The target was a DUF4258 domain-containing protein.

Target sequence: MNEKLILQTIAFMINNGARIIETGHATERMEERRINKRDIVEILLNPTYISNERESNQYYGKNNYRVMGKHDWSVVVSVYYPEKLIIITVID

Starting nanobody binder, numbered sequentially along the chain: QVQLVESGGGLVQSGDSLRLSCTASGRISDFLLVGWYRQAPGKRRELVADIFEDGRTDYADSVKGRFTISRDNTKDTVYLQMNSLKPEDTAVYYCNALDLRDSEEYWGKGTQVTVSS

Here is the predicted structure of the unmutated complex.
Amino acid sequence: MNEKLILQTIAFMINNGARIIETGHATERMEERRINKRDIVEILLNPTYISNERESNQYYGKNNYRVMGKHDWSVVVSVYYPEKLIIITVID
Amino acid sequence: QVQLVESGGGLVQSGDSLRLSCTASGRISDFLLVGWYRQAPGKRRELVADIFEDGRTDYADSVKGRFTISRDNTKDTVYLQMNSLKPEDTAVYYCNALDLRDSEEYWGKGTQVTVSS
């Protein structure tokens, strides 16, 4: 699935009430970096960059994407269309 | 490959209770979450309740206080206790499980719950 389609899918999901679910790890990283859920939504809706994280050894899984946005913050998100967006971690 | 098998659906009257069960062919404790979605005719599939590996639970607002999700790791089963059922709860109820290690989302075939007034 190409990057443009993935971003459109994520935006569609958010705008149609998909759950944004933080892993325990993501919650810890969000607190450490003072990044809240509103910031996550803003990054996902206004991205500057996306990559497939499958090739990354840090965050494995076929549905994982790194989405960068404001302040060069990134969210690693796993997409389970149409109901769930799983926040794996955040990167500042 | 994990299989999820639902049971406990049926036809009941408003105000009745039902208990749904979802049994996994693998270890239920290995999933990030296991839970229930439901779909009524003409509506989108919606969350009912989830239970997370760490014991955290999440409920749709429409079922809070009436439904309770629980897990028995020794039987690899998740339960949905549904009390004070309403006609609006009529739907097919699907068990859902998410395993982040293999990036797989699993769905059961669903069980019908029908609540008559």

All structures and binding outcomes here come from computation, and none has been checked by experiment.

## Step 1: L98F

With L98F in the nanobody's CDR3, predicted affinity was far lower than for the starting design. The leucine had packed against target Y80 and I86, but the phenylalanine variant could not be placed on the target with confidence. A broad, rigid ring may not fit between those side chains.

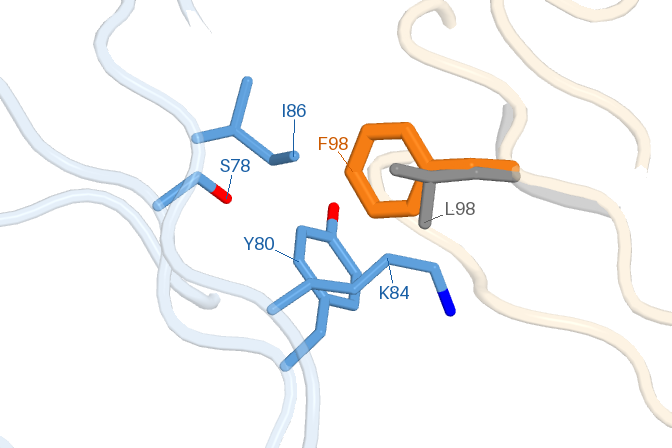
L98F overlaid on the earlier pose near target Y80, K84 and I86, with the old side chain gray, the new one orange and target residues blue. These views use one predicted model apiece and draw its polar contacts as dashes; some don't hold up in repeat predictions, and the text doesn't count them.

## Step 2: L33Y

The CDR1 substitution L33Y was computed to be strongly unfavorable. Binder L33 had only grazed target I21 and K84, yet tyrosine left the complex without a reliable pose. Such light contacts hardly explain the loss, though the leucine may occupy a space too small for a larger residue.

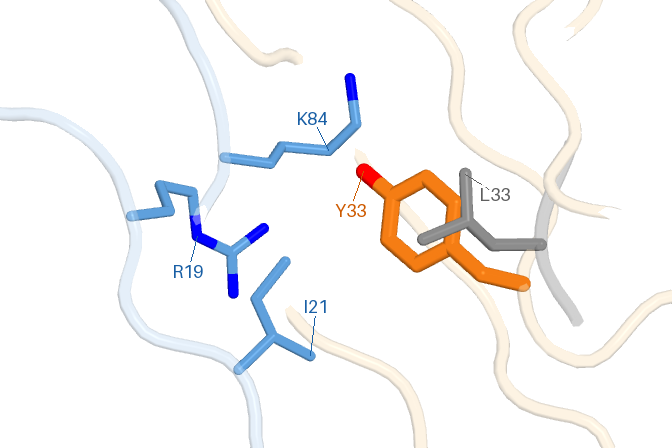
L33Y beside target R19, I21 and K84.

## Step 3: L98K

L98K was predicted to diminish binding sharply, and no dependable model of the complex emerged. Lysine would bring a positive charge to where leucine met target Y80 and I86, a largely nonpolar spot close to the target's own K84.

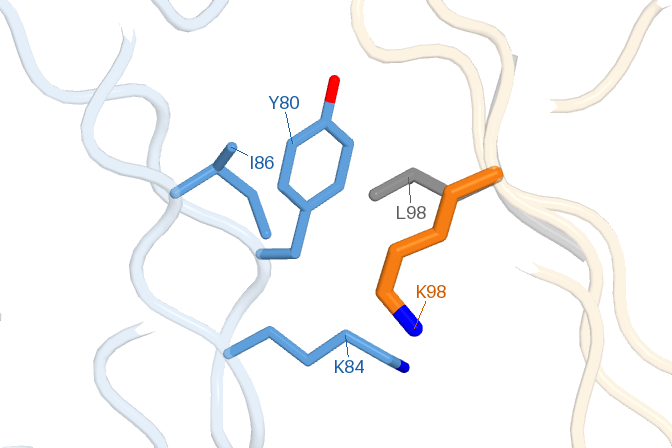
L98K superimposed on the earlier pose, with target Y80, K84 and I86.

## Step 4: L98M

The predicted effect of L98M was also strongly negative, again with an uncertain pose. Methionine is hydrophobic and similar to leucine in size, but longer, unbranched and more flexible. Its result suggested that packing against target Y80 and I86 depended on shape as well as greasiness.

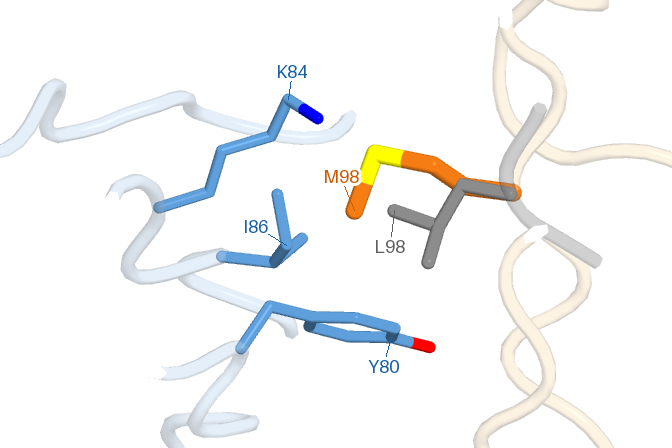
L98M with target Y80, K84 and I86.

## Step 5: L98I

The L98I variant was predicted to bind more tightly and became the current lead. Isoleucine kept the contacts with target Y80 and I86 and added one with K84, while binder S103 stopped packing against target K62. Isoleucine branches closer to the backbone than leucine does, which may have given a better fit and steadied the start of CDR3.

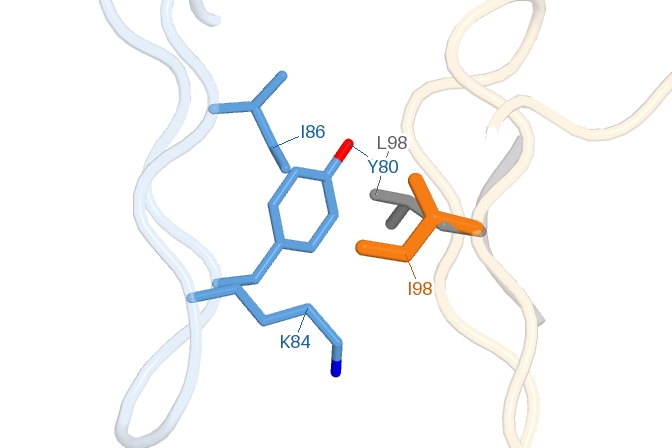
L98I next to target Y80, K84 and I86.

## Step 6: S103W

S103W, further along CDR3, was computed to be favorable and was carried forward. The serine had rested against target G61 and hydrogen-bonded to the backbone of K62. Tryptophan instead packed against target N64 and I88, with its own backbone hydrogen-bonding to Y80. Binder E105 also no longer sat close to the like-charged target E83. The large ring probably helped by covering strand surface that serine could not reach.

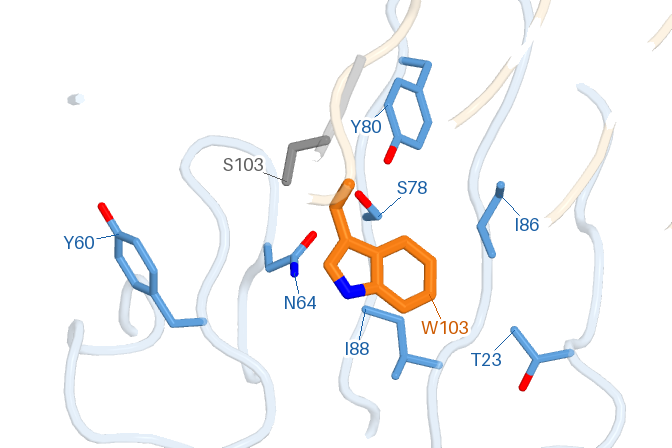
S103W among target T23, Y60, N64, Y80, I86 and I88.

## Step 7: I98R

Predicted affinity was much lower with I98R than for the current lead. The isoleucine had nestled against target Y80, K84 and I86, whereas arginine yielded no trustworthy pose. Like lysine, it was probably too long for the site and poorly suited to sitting near target K84.

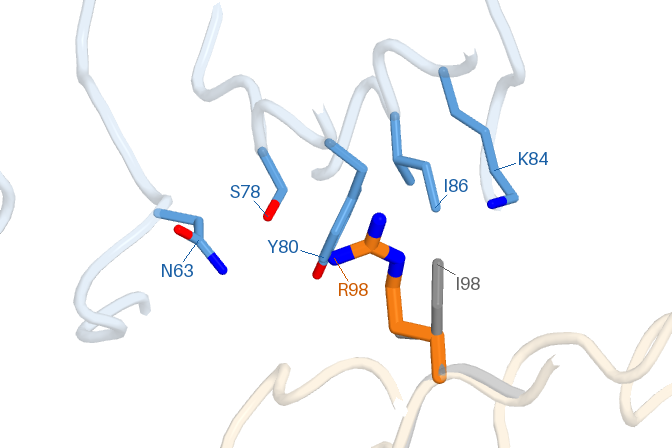
I98R laid onto the earlier pose, with target Y80, K84 and I86.

## Step 8: L32F

L32F in CDR1 was predicted to boost binding, and the current lead became L32F/L98I/S103W. Leucine had touched target T23 and I86, and phenylalanine reached I21 as well. Binder W103 also gained packing against target T23 and I86, and binder D102 met target Y60, although binder Y37 lost its packing on target K84. The two aromatic residues plausibly worked together to cover one largely hydrophobic patch.

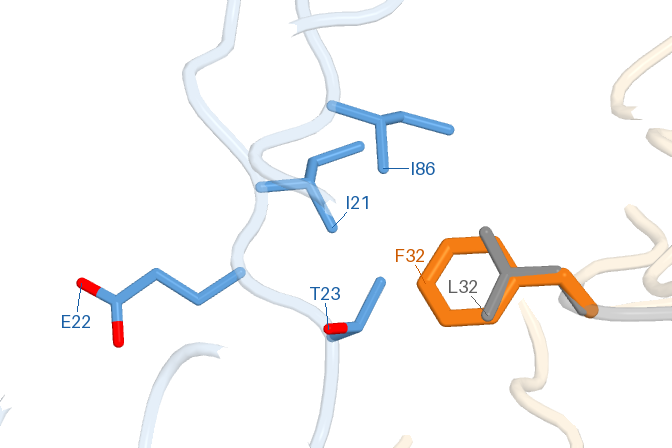
L32F with target I21, E22, T23 and I86.

## Step 9: I98F

The I98F variant was predicted to bind far more weakly. Isoleucine's packing against target Y80, K84 and I86 gave way to a complex that could not be modelled confidently. The benefit of aromatic rings at binder positions 32 and 103 did not extend to this apparently tighter site.

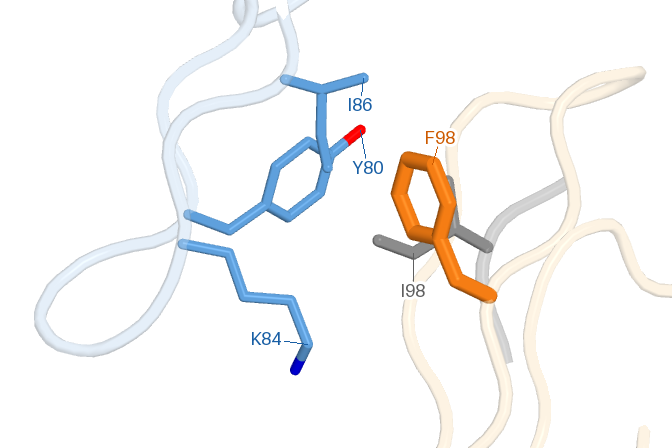
I98F beside target Y80, K84 and I86.

## Step 10: D102R

D102R in CDR3 left predicted affinity about the same, so it was not kept. The aspartate had leaned on target Y60, while arginine found no stable partner. Binder W103 lost its contacts with target T23, Y80 and I86, but binder L100 picked up Y80 and I86, and binder Y37 packed against target K84 again. These shifts may have cancelled out, and the charge at position 102 seemed to matter little.

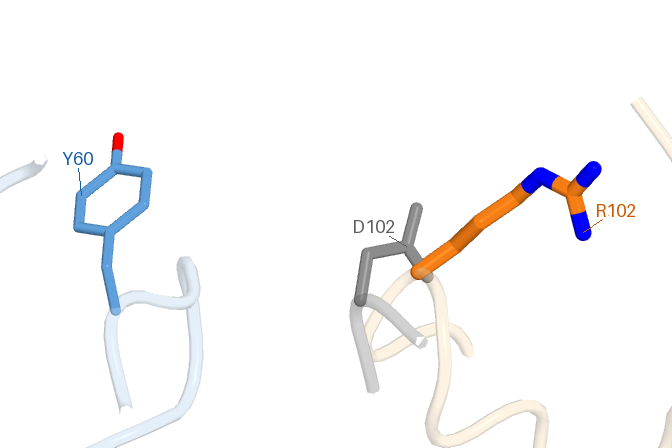
D102R near target Y60.

## Step 11: L33R

L33R had a large negative predicted effect. Leucine had only brushed target I21, K84 and I86. Arginine packed against K84, bringing two positive charges together, and binder D102 lost its contact with target Y60. Repulsion probably contributed, but the earlier result with uncharged tyrosine suggested that size was a problem too.

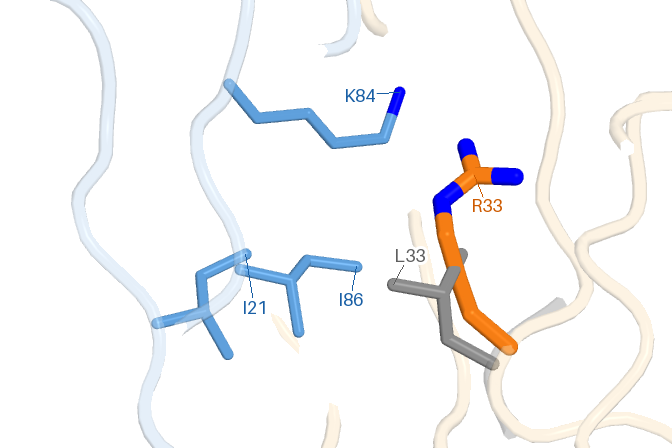
L33R with target I21, K84 and I86.

## Step 12: F52R

Predicted affinity was higher with F52R in CDR2, and this substitution joined the current lead. Phenylalanine had packed against target I21, whereas arginine hydrogen-bonded to the backbone of target E22. A long side chain tipped with hydrogen-bond donors suits an exposed strand backbone. With binder F32 also covering I21, giving up the ring may have cost little.

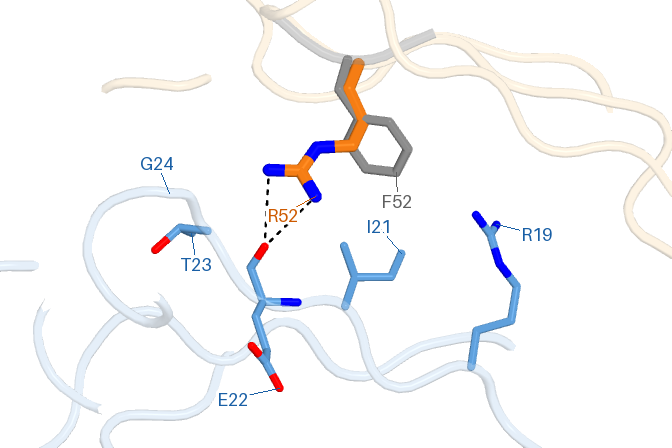
F52R alongside target I21, E22 and T23.

## Step 13: E104Q

The CDR3 substitution E104Q made little predicted difference and was not adopted. Glutamate had packed against target K62 and hydrogen-bonded to its backbone, while glutamine only skimmed G61 and K62. Both the negative charge and the hold on this target loop appeared dispensable.

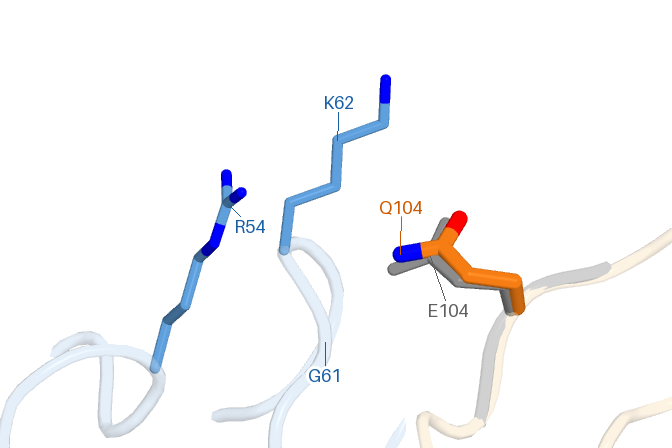
E104Q near target R54, G61 and K62.

## Step 14: I98F

Tried again with R52 now in the binder, I98F was still computed to be highly unfavorable. The contacts of isoleucine with target Y80, K84 and I86 were once more replaced by an unreliable pose. Phenylalanine had now fared badly here in three backgrounds, which pointed to a local problem of fit.

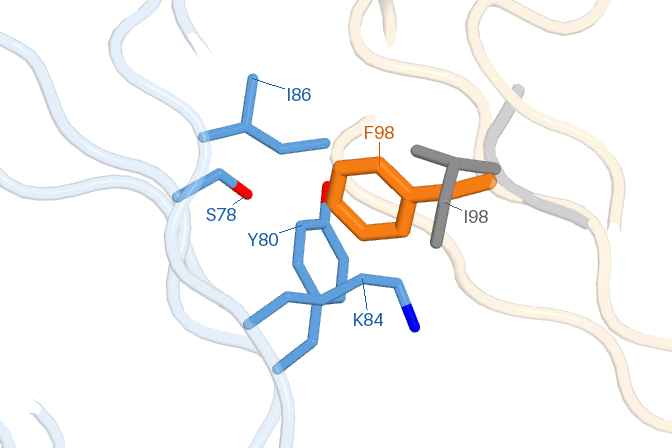
I98F overlaid on the earlier pose, with target S78, Y80, K84 and I86.

## Step 15: E104T

The predicted effect of E104T was roughly neutral, and the current lead stood. The shorter threonine gave up glutamate's packing and hydrogen bond at target K62 and made no lasting contact of its own. This supported the idea that the side chain at binder position 104 contributed little.

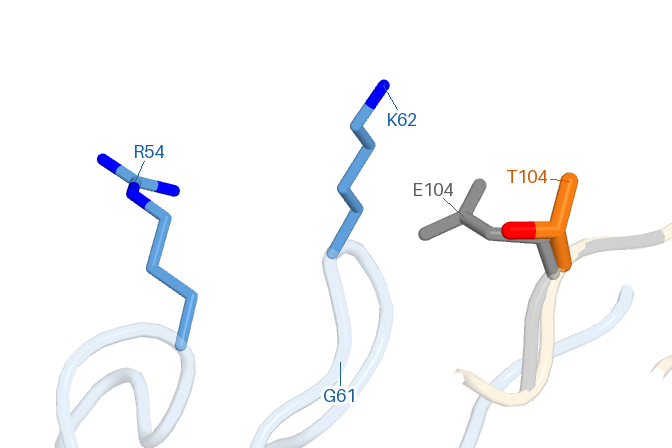
E104T with target R54, G61 and K62.

## Step 16: I98V

The I98V variant was predicted to bind about as tightly as the current lead, which kept its isoleucine. Valine still packed against target Y80 and I86 but no longer against K84, and binder E104 gained a salt bridge with target K62. Valine shares isoleucine's branch at the beta carbon, so that compact shape may have mattered more than the extra reach to K84.

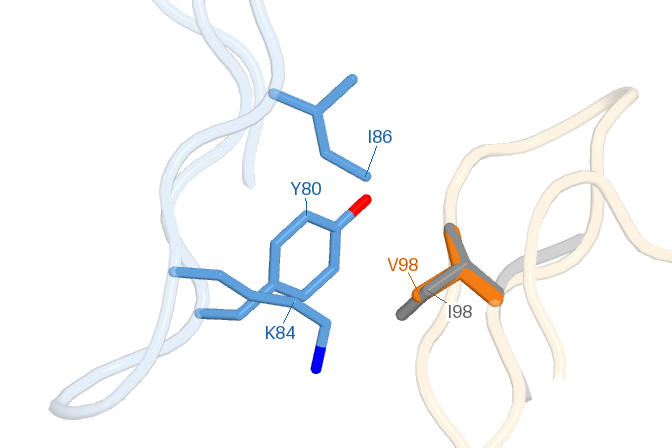
I98V next to target Y80, K84 and I86.

## Step 17: E104G

E104G was computed to be essentially neutral and was not carried forward. In place of glutamate's hold on target K62, glycine made only glancing contact with target K62, N63 and Y80. Binder D102 took over at K62, adding packing, a salt bridge and a hydrogen bond between the two backbones. The nanobody's loop seemed able to meet this lysine in more than one way.

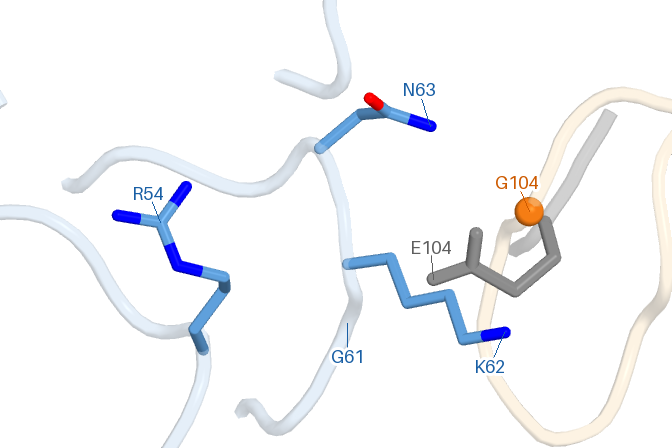
E104G near target G61, K62 and N63.

## Step 18: D58P

D58P in CDR2 was predicted to diminish binding severely. The aspartate had formed a salt bridge with target R19, and the proline variant had no well-defined pose. Proline removes the charge, but it also restricts the backbone and lacks an amide hydrogen, so the loss could not be pinned on the salt bridge alone.

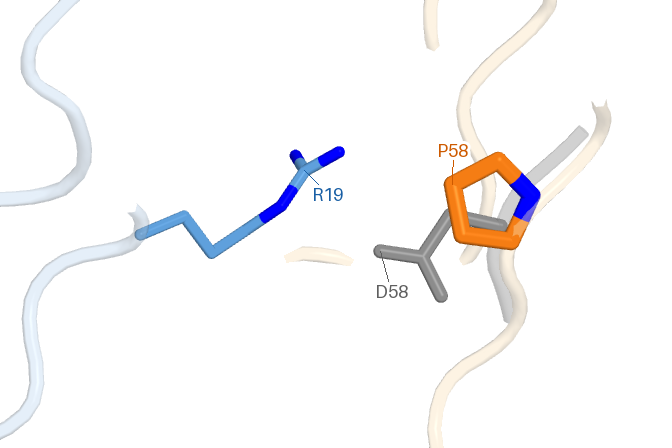
D58P superimposed on the earlier pose beside target R19.

## Step 19: N96Y

With N96Y at the base of CDR3, predicted affinity was lower. Tyrosine kept asparagine's hydrogen bond to target K84 and added packing against it, and binder R52 gained contact with target I21. However, binder I98 lost its packing on target K84 and I86, and framework residue R45 lost its salt bridge with target E83. The bulky ring probably crowded its neighbors out of more useful contacts.

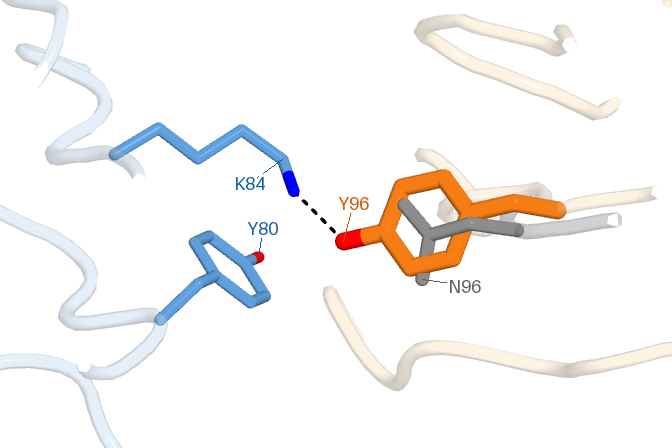
N96Y with target Y80 and K84.

## The resulting design

The best design overall was L32F/F52R/L98I/S103W. It had a confidently modelled interface and was predicted to bind far more tightly than the starting nanobody.

Final sequence: QVQLVESGGGLVQSGDSLRLSCTASGRISDFFLVGWYRQAPGKRRELVADIREDGRTDYADSVKGRFTISRDNTKDTVYLQMNSLKPEDTAVYYCNAIDLRDWEEYWGKGTQVTVSS

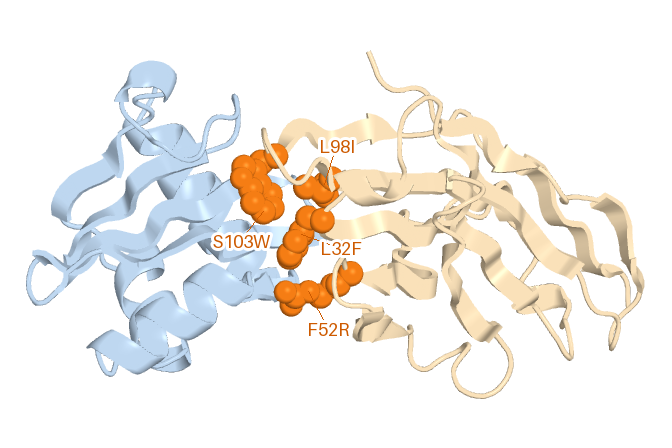
The whole final complex, with the target pale blue, the binder pale orange and the side chains that differ from the start as orange spheres.

## What this target wants from a binder

The predictions favored hydrophobic cover for the target strands around I21, Y80, I86 and I88, along with neighboring T23. Large aromatics served well at binder positions 32 and 103. Position 98, against target Y80, K84 and I86, called for a compact, branched aliphatic residue. Isoleucine and valine did about equally well, leucine trailed isoleucine, and phenylalanine, methionine, lysine and arginine were all strongly disfavored.

Around that core, the preferred models used polar partners. Binder D50 and D58 paired with target R19, binder R45 with target E83, and binder R52 with the backbone of target E22. Target K84 made hydrogen bonds with binder Y37 and N96 and a salt bridge with binder E105. Several of these binder residues were never varied, so their importance was inferred from contacts alone.

Binder positions 102 and 104, facing the target's Y60 to K62 loop, tolerated the substitutions tried without a predicted gain. The predictions argued against proline at binder position 58 and against added bulk or positive charge beside target K84, where the binder did better with leucine at 33 and asparagine at 96.